# Designing a minibinder for a MobC family protein

The target is a MobC family plasmid mobilization relaxosome protein from Eubacterium, possibly a single domain of it.

Target sequence: MRKRDKQLVIRLTENEKLNILDKVAKSGLPTNEFIIKCTNRAKIKAPIDLKPVVRELKHIGTNLNQLTAKANSGVIRVFDLSDTSKELAEIYKLLNEIYDANS

Starting binder, 66 residues: NDDDDDDEEEENYEEAKELLGSIASTLFDLAIDALRNSGNVKAAVAALKALEWVSLISRILDRRFQ

Predicted structure:
């Protein structure tokens, strides 16, 4: 009685099949063992939405450019970066949440 | 479908990296300005702390998207 008694059938283009068979041959493993080993090592990643990150970074960049222009022109001599630091911390938190969801 | 999402994700990743570089440069200039023009150590420290956040963000982007 076989321990591996289940089948998986996939449809491939010619080039996809040739590439897989080439890698199996180079591996020196049976086809089923090569595929199982590769999938066990694979990391599955869902698509990542970075649009909110880009939007917040644009906002930060605009605010910093305005601050720099005011400092250079002498309109202000003292500036506060606490809002910028808070916004950057929120971006880091958002990215950590995305990373944890996909790891 | 998934190919289109991958292209947009790469474009957004590259844009985020560019924006982070620009933000870092501006924060460094603000830190120097705070020390030179006002002697405001508190403002310079705040700029350096914001730079630490930029570094952390850049590192997590590189770990996840490279």
């Amino acid at each position: 009685m076989r321990k591996r008694d289940k089948q998986l059938v996939i449809r491939l283009t010619e080039n996809e099949k040739l590439n897989i068979l080439d890698k199996v041959a180079k591996s020196g493993l049976p086809t089923n063992e090569f595929i199982i080993k590769c999938t066990n090592r694979a990391k599955i990643k869902a698509p990542i939405d970075l649009k909110p990150v880009v939007r917040e970074l644009k906002h930060i960049g605009t605010n910093l450019n305005q601050l720099t222009a005011k400092a250079n022109s002498g309109v202000i001599r003292v500036f506060d970066l606490s809002d910028t630091s808070k916004e950057l911390a929120e971006i880091y938190k958002l990215l950590n949440e995305i990373y944890d969801a996909n790891s | 479908n998934d190919d289109d999402d991958d292209d947009e994700e790469e474009e957004n990743y590259e844009e985020a990296k560019e924006l982070l570089g620009s933000i870092a440069s501006t924060l460094f200039d603000l830190a120097i300005d705070a020390l030179r023009n006002s002697g405001n150590v508190k403002a310079a420290v705040a700029a350096l702390k914001a730079l630490e956040w930029v570094s952390l963000i850049s590192r997590i982007l590189d770990r996840r998207f490279q």

The site is largely helical, spanning target residues Ile48 to Tyr99 and including a loop around Phe79. Two binder helices lie against it, and every substitution below is in the binder. All structures and binding outcomes here are computed; none comes from measurement.

## Candidate 1

Would p.Ala43Glu bind more weakly or more strongly than the starting design?

Prediction: Probably neither. In helix 2, alanine grazes target Phe79 and Leu81. The longer glutamate rests against Val78 and Phe79, without evident benefit.

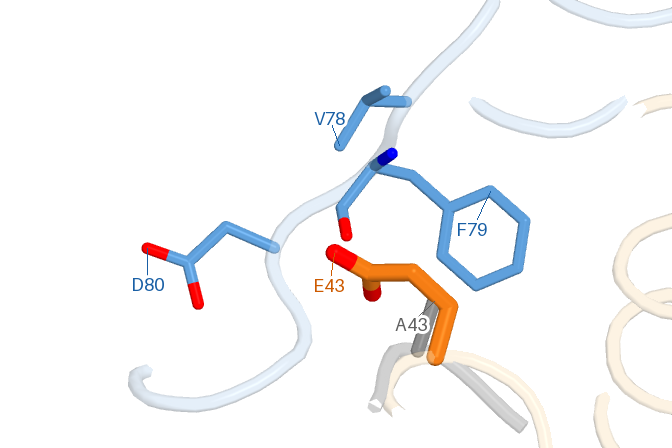
Substitution p.Ala43Glu (old side chain gray, new orange) beside target Val78, Phe79 and Asp80 (blue). These views use one predicted model apiece and draw its polar contacts as dashes; the text follows the consensus of the predictions, so the two can differ.

## Candidate 2

Compared with the best design so far, does p.Ala34Thr improve binding?

Prediction: No, binding is on a par. Alanine in helix 1 meets target Phe79, while threonine finds no steady partner, suggesting that this contact is dispensable.

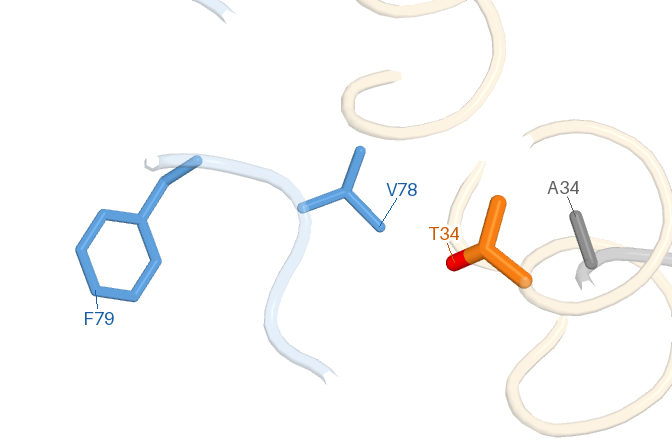
Substitution p.Ala34Thr with target Val78 and Phe79.

## Candidate 3

Does p.Trp53Tyr reduce affinity for the target?

Prediction: No, affinity seems steady. Both aromatic side chains reach from helix 2 to target Leu88, Ala89 and Tyr92, so the smaller ring apparently suffices.

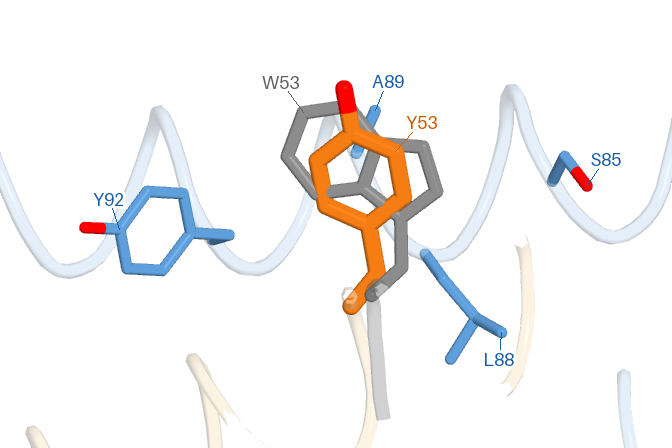
Substitution p.Trp53Tyr with target Ser85, Leu88, Ala89 and Tyr92.

## Candidate 4

Is p.Glu15Met likely to hurt the interaction?

Prediction: No, it probably stays the same. Methionine preserves helix 1's contact with target Val54 but gives up the salt bridge to Lys58, which appears expendable.

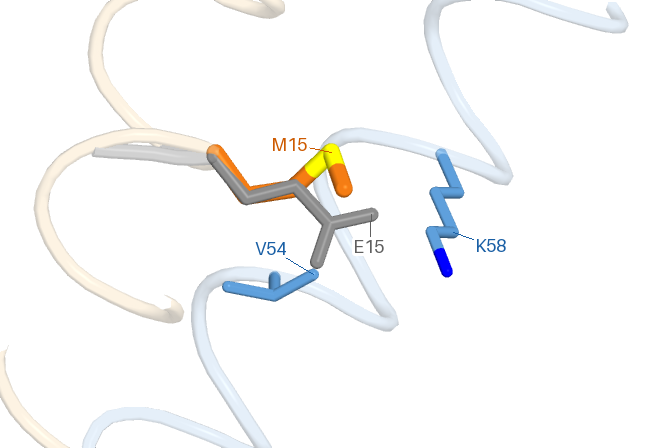
Substitution p.Glu15Met with target Val54 and Lys58.

## Candidate 5

Would p.Asp33Ile bind more weakly or more strongly than the best design so far?

Prediction: More strongly, most likely. Aspartate in helix 1 brushes target Ala71 and Phe79. Isoleucine also makes only light contact, but extends it to Thr68 and Asn72. Removing a charge beside nonpolar groups may lower the cost of shedding water.

Elsewhere, binder Ile23 trades target Leu64 for Gly61, binder Arg63 meets target Tyr99, and binder Arg64 hydrogen-bonds to the backbone of target Ala46, so the cause need not be local. This substitution is carried forward.

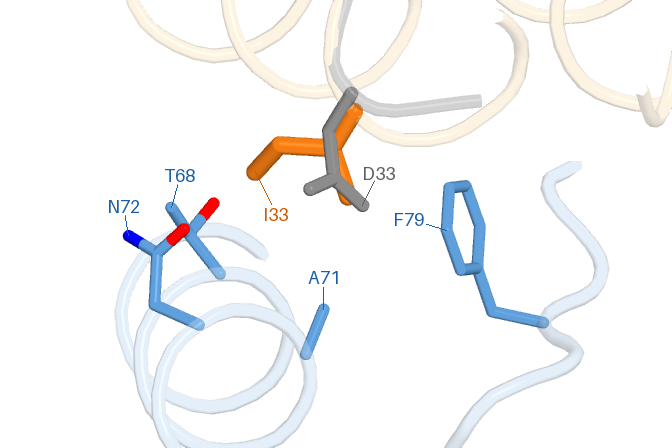
Substitution p.Asp33Ile with target Thr68, Ala71, Asn72 and Phe79.

## Candidate 6

Does p.Ile23Leu improve on the binding of the best design so far?

Prediction: No, the two are comparable. Isoleucine in helix 1 touches target Leu57, Ile60 and Gly61, whereas leucine retains only Ile60. The contacts do not explain why this costs so little.

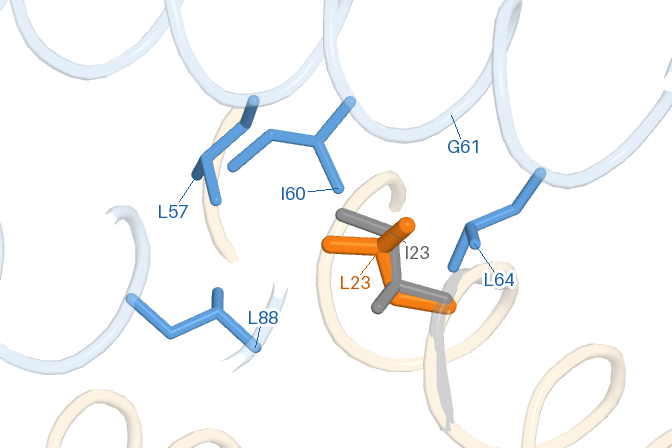
Substitution p.Ile23Leu with target Leu57, Ile60, Gly61 and Leu64.

## Candidate 7

With Ile33 now in the binder, does p.Ala43Glu reduce affinity?

Prediction: No, affinity appears unchanged. Glutamate keeps alanine's contact with target Phe79 and hydrogen-bonds to the Leu81 backbone, but approaches the negatively charged Asp80. Attraction and repulsion may cancel.

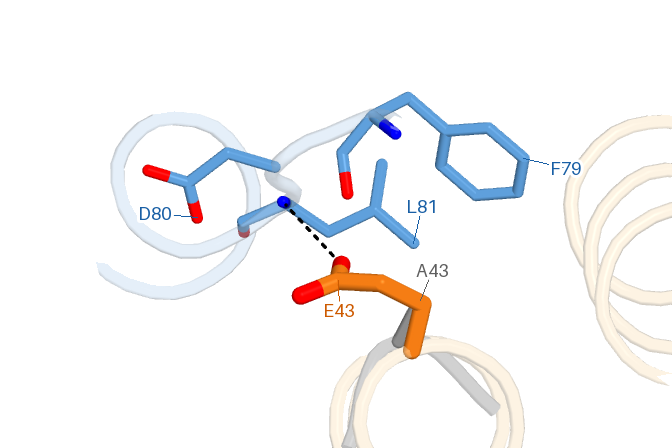
Substitution p.Ala43Glu with target Phe79, Asp80 and Leu81.

## Candidate 8

Is p.Lys49Asp likely to harm the interaction?

Prediction: No, it should stay much the same. Either residue on helix 2 merely skims target Ser85, which may be why reversing the charge matters little.

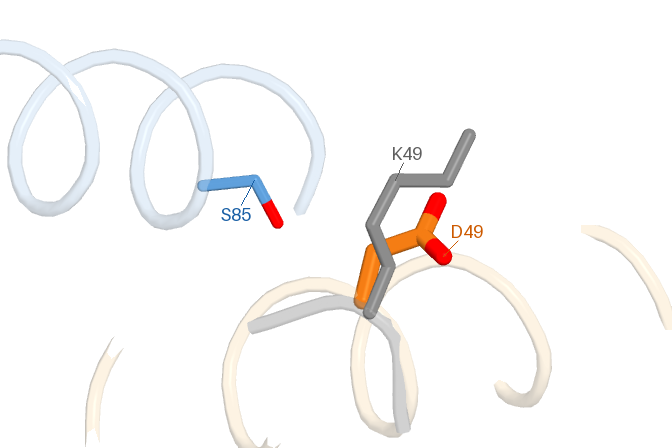
Substitution p.Lys49Asp with target Ser85.

## Candidate 9

Would p.Leu30Gln bind more weakly or more strongly than the best design so far?

Prediction: More weakly, most likely. Leucine in helix 1 nestles against target Leu67, Thr68 and Phe79. Glutamine keeps Phe79 and hydrogen-bonds to Thr68 but loses Leu67, and binder Ala34 also loses its contact with Phe79. One hydrogen bond probably cannot repay the cost of placing a polar amide in this hydrophobic patch. Leucine stays.

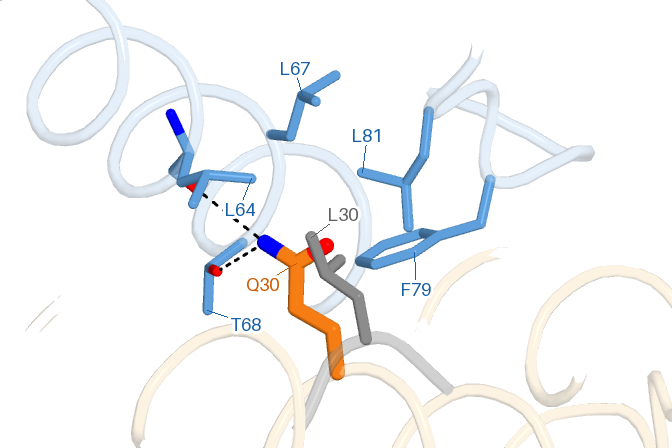
Substitution p.Leu30Gln with target Leu64, Leu67, Thr68, Phe79 and Leu81.

## Candidate 10

Relative to the best design so far, does p.Glu9Lys improve binding?

Prediction: No, binding is level. Glutamate in helix 1 lightly touches target Pro47, Ile48 and Leu50; lysine settles against Pro47. Binder Asn37 and Asn40 gain hydrogen bonds to the target Arg77 backbone, perhaps offsetting contacts lost by binder Asn12, Arg63 and Arg64.

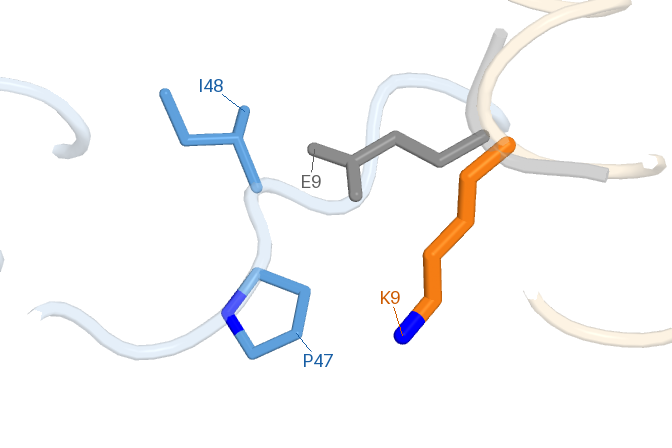
Substitution p.Glu9Lys with target Pro47 and Ile48.

## Candidate 11

Does p.Leu56Ile lower affinity for the target?

Prediction: No, affinity seems to hold. Both isomers present similar hydrocarbon surfaces from helix 2 to target Tyr92.

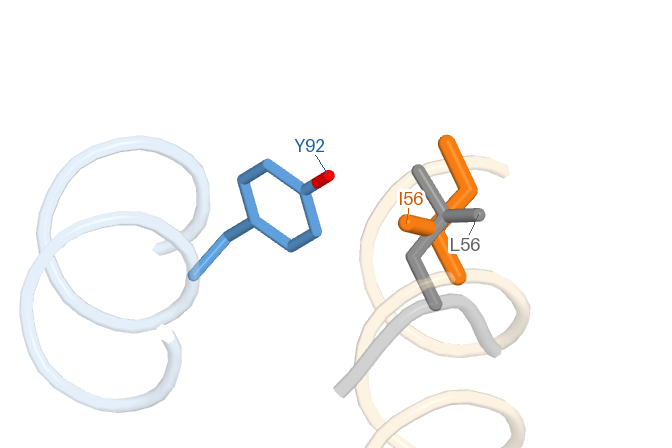
Substitution p.Leu56Ile with target Tyr92.

## Candidate 12

Is p.Arg63Ser likely to hurt the interaction?

Prediction: No, little change is expected. Arginine in helix 2 lies against target Tyr99 and hydrogen-bonds to it, while the short serine makes no lasting contact. That pairing apparently contributes little.

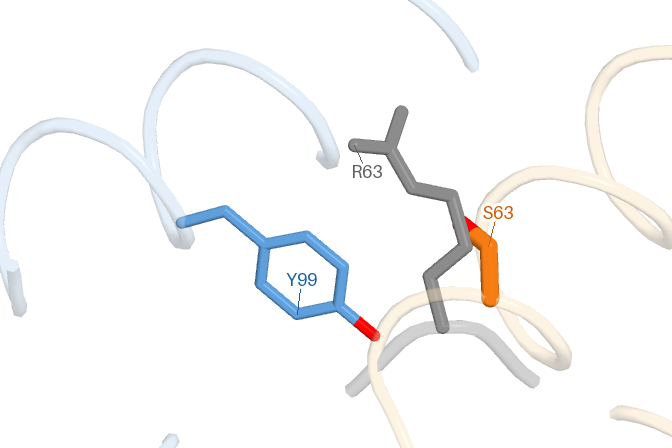
Substitution p.Arg63Ser with target Tyr99.

## Candidate 13

Would p.Arg64Met bind more weakly or more strongly than the best design so far?

Prediction: More strongly, most likely. Arginine, near the end of helix 2, contacts target Lys45 and Ile48 and hydrogen-bonds to the Ala46 backbone. Methionine keeps Ile48 and gains Leu95, Ile98 and Tyr99. Its flexible, uncharged side chain plausibly suits this hydrophobic cluster well enough to outweigh the lost hydrogen bond.

Binder Phe65 also gains contact with target Ile48. The substitution is carried forward alongside p.Asp33Ile.

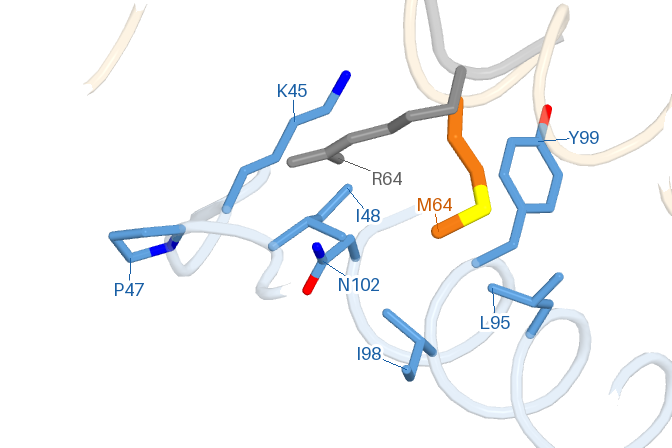
Substitution p.Arg64Met with target Lys45, Ile48, Leu95, Ile98 and Tyr99.

## Candidate 14

Does p.Asn12Leu improve binding over the best design so far?

Prediction: No, binding is on a par. Asparagine in helix 1 contacts target Leu50, and leucine adds Lys51 and Val54. Meanwhile, binder Glu9 loses both a hydrogen bond to the target Leu50 backbone and an unfavorable approach to Asp49. Broader contact brings no clear net gain.

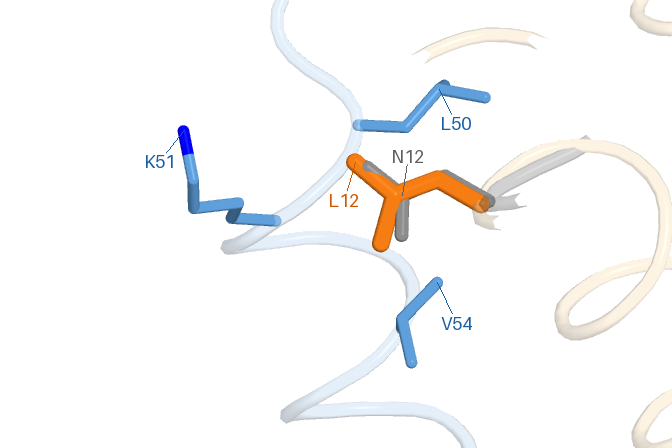
Substitution p.Asn12Leu with target Leu50, Lys51 and Val54.

## Candidate 15

Does p.Leu56Lys reduce affinity?

Prediction: No, affinity seems steady. Lysine, like leucine, leans on target Tyr92, perhaps using its hydrocarbon stem while its charge stays in water.

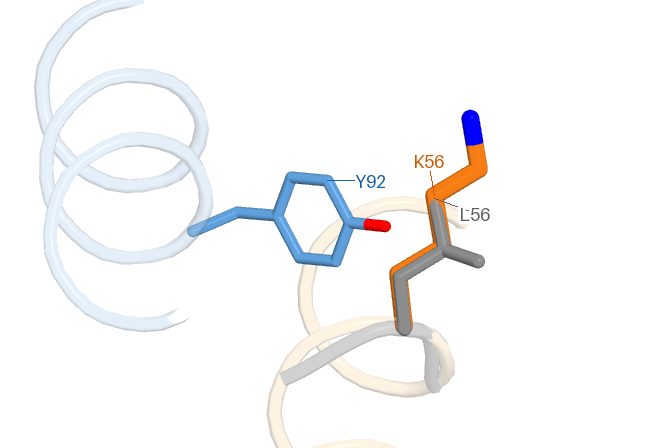
Substitution p.Leu56Lys with target Tyr92.

## Candidate 16

With Ile33 and Met64 both in the binder, is p.Ala43Glu likely to hurt the interaction?

Prediction: No, it probably stays the same. Glutamate retains alanine's contact with target Phe79 and sits near Asp80, this time without the backbone hydrogen bond. Its neutrality across backgrounds suggests a tolerant position more than a delicate balance of forces.

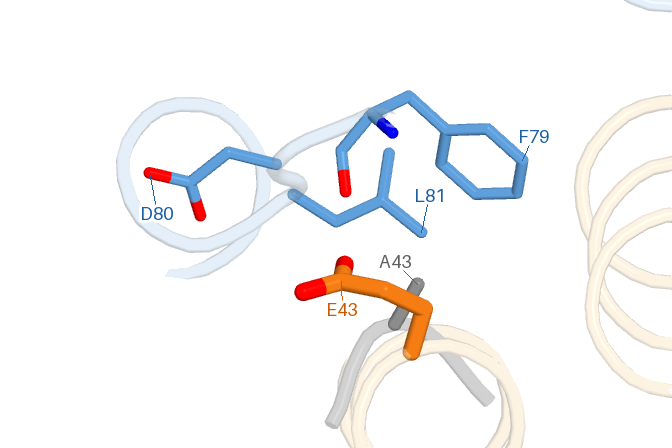
Substitution p.Ala43Glu with target Phe79, Asp80 and Leu81.

## Candidate 17

Would p.Glu8Tyr bind more weakly or more strongly than the best design so far?

Prediction: Probably neither; roughly equal. Glutamate in helix 1 forms a salt bridge with target Lys51, which tyrosine only grazes. Water may compete for these charges, leaving the bridge worth little.

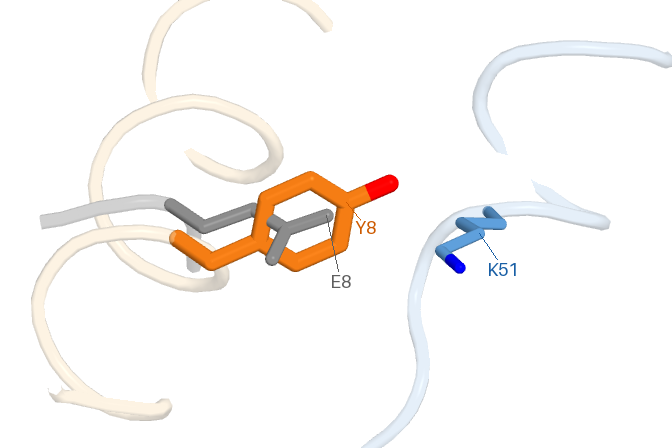
Substitution p.Glu8Tyr with target Lys51.

## Candidate 18

Compared with the best design so far, does p.Leu19Val improve binding?

Prediction: No, binding is similar. Leucine in helix 1 contacts target Val54, Leu57 and Lys58. The shorter valine loses Val54, but the remaining hydrophobic contact seems sufficient.

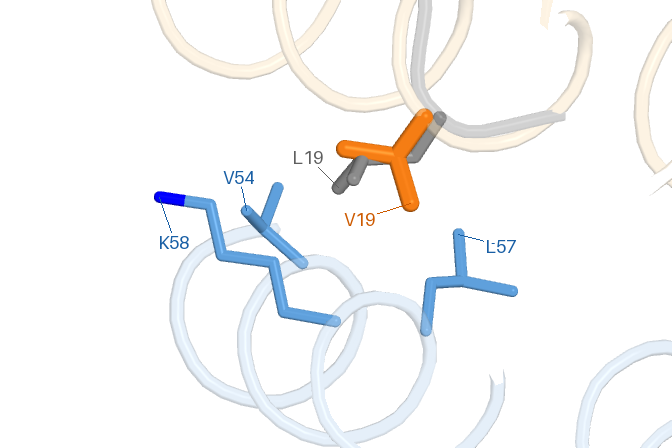
Substitution p.Leu19Val with target Val54, Leu57 and Lys58.

## Candidate 19

Does p.Glu8Val reduce affinity for the target?

Prediction: No, affinity appears unchanged. Valine gives up the salt bridge to target Lys51 and makes no consistent contact. As with tyrosine here, binder Asn12 gains contact with target Val54, which might offset a small loss.

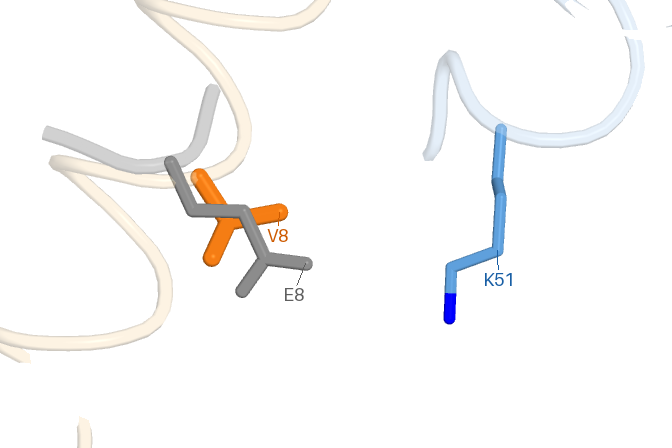
Substitution p.Glu8Val with target Lys51.

## What this target wants from a binder

The best design overall is candidate 13, p.Asp33Ile+p.Arg64Met. It is predicted to bind better than the starting design, with a confidently modelled interface.

Final sequence: NDDDDDDEEEENYEEAKELLGSIASTLFDLAIIALRNSGNVKAAVAALKALEWVSLISRILDRMFQ

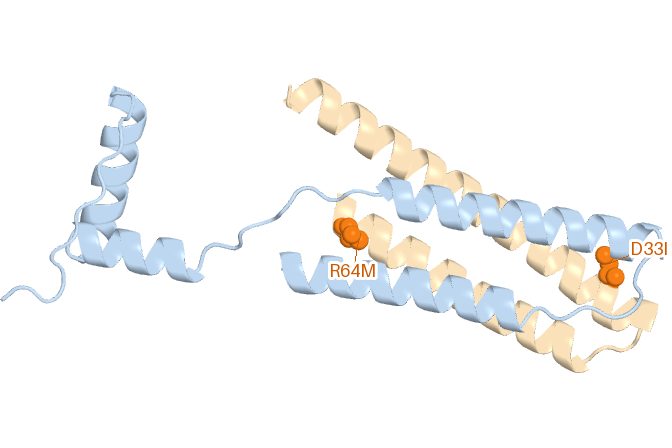
The final complex, with the target pale blue, the binder pale orange and side chains that differ from the start as orange spheres.

The predictions favor a largely hydrophobic face across both binder helices. The clearest preferences are binder Leu30 against target Leu67, Thr68 and Phe79; Ile33 beside target Ala71; and Met64 among target Ile48, Leu95, Ile98 and Tyr99. They argue against polar glutamine at binder position 30 and against restoring the charged residues at 33 and 64.

Between these points, binder positions 19 and 23 cover the region around target Leu57 and accept the alternative aliphatic residues tried, while position 53 takes tryptophan or tyrosine against target Leu88 and Tyr92. Binder Leu20, Leu27, Val54, Ile57, Ile60, Leu61 and Phe65 supply further nonpolar contacts, though their importance is untested.

Binder positions 8, 9, 12, 15, 34, 43, 49, 56 and 63 tolerate the substitutions tried, and neither salt bridge to the target's lysines appears essential by itself. Adding hydrophobicity at 8, 12 or 15 brings no clear gain, so the predictions favor placing it where the target offers a matching nonpolar patch.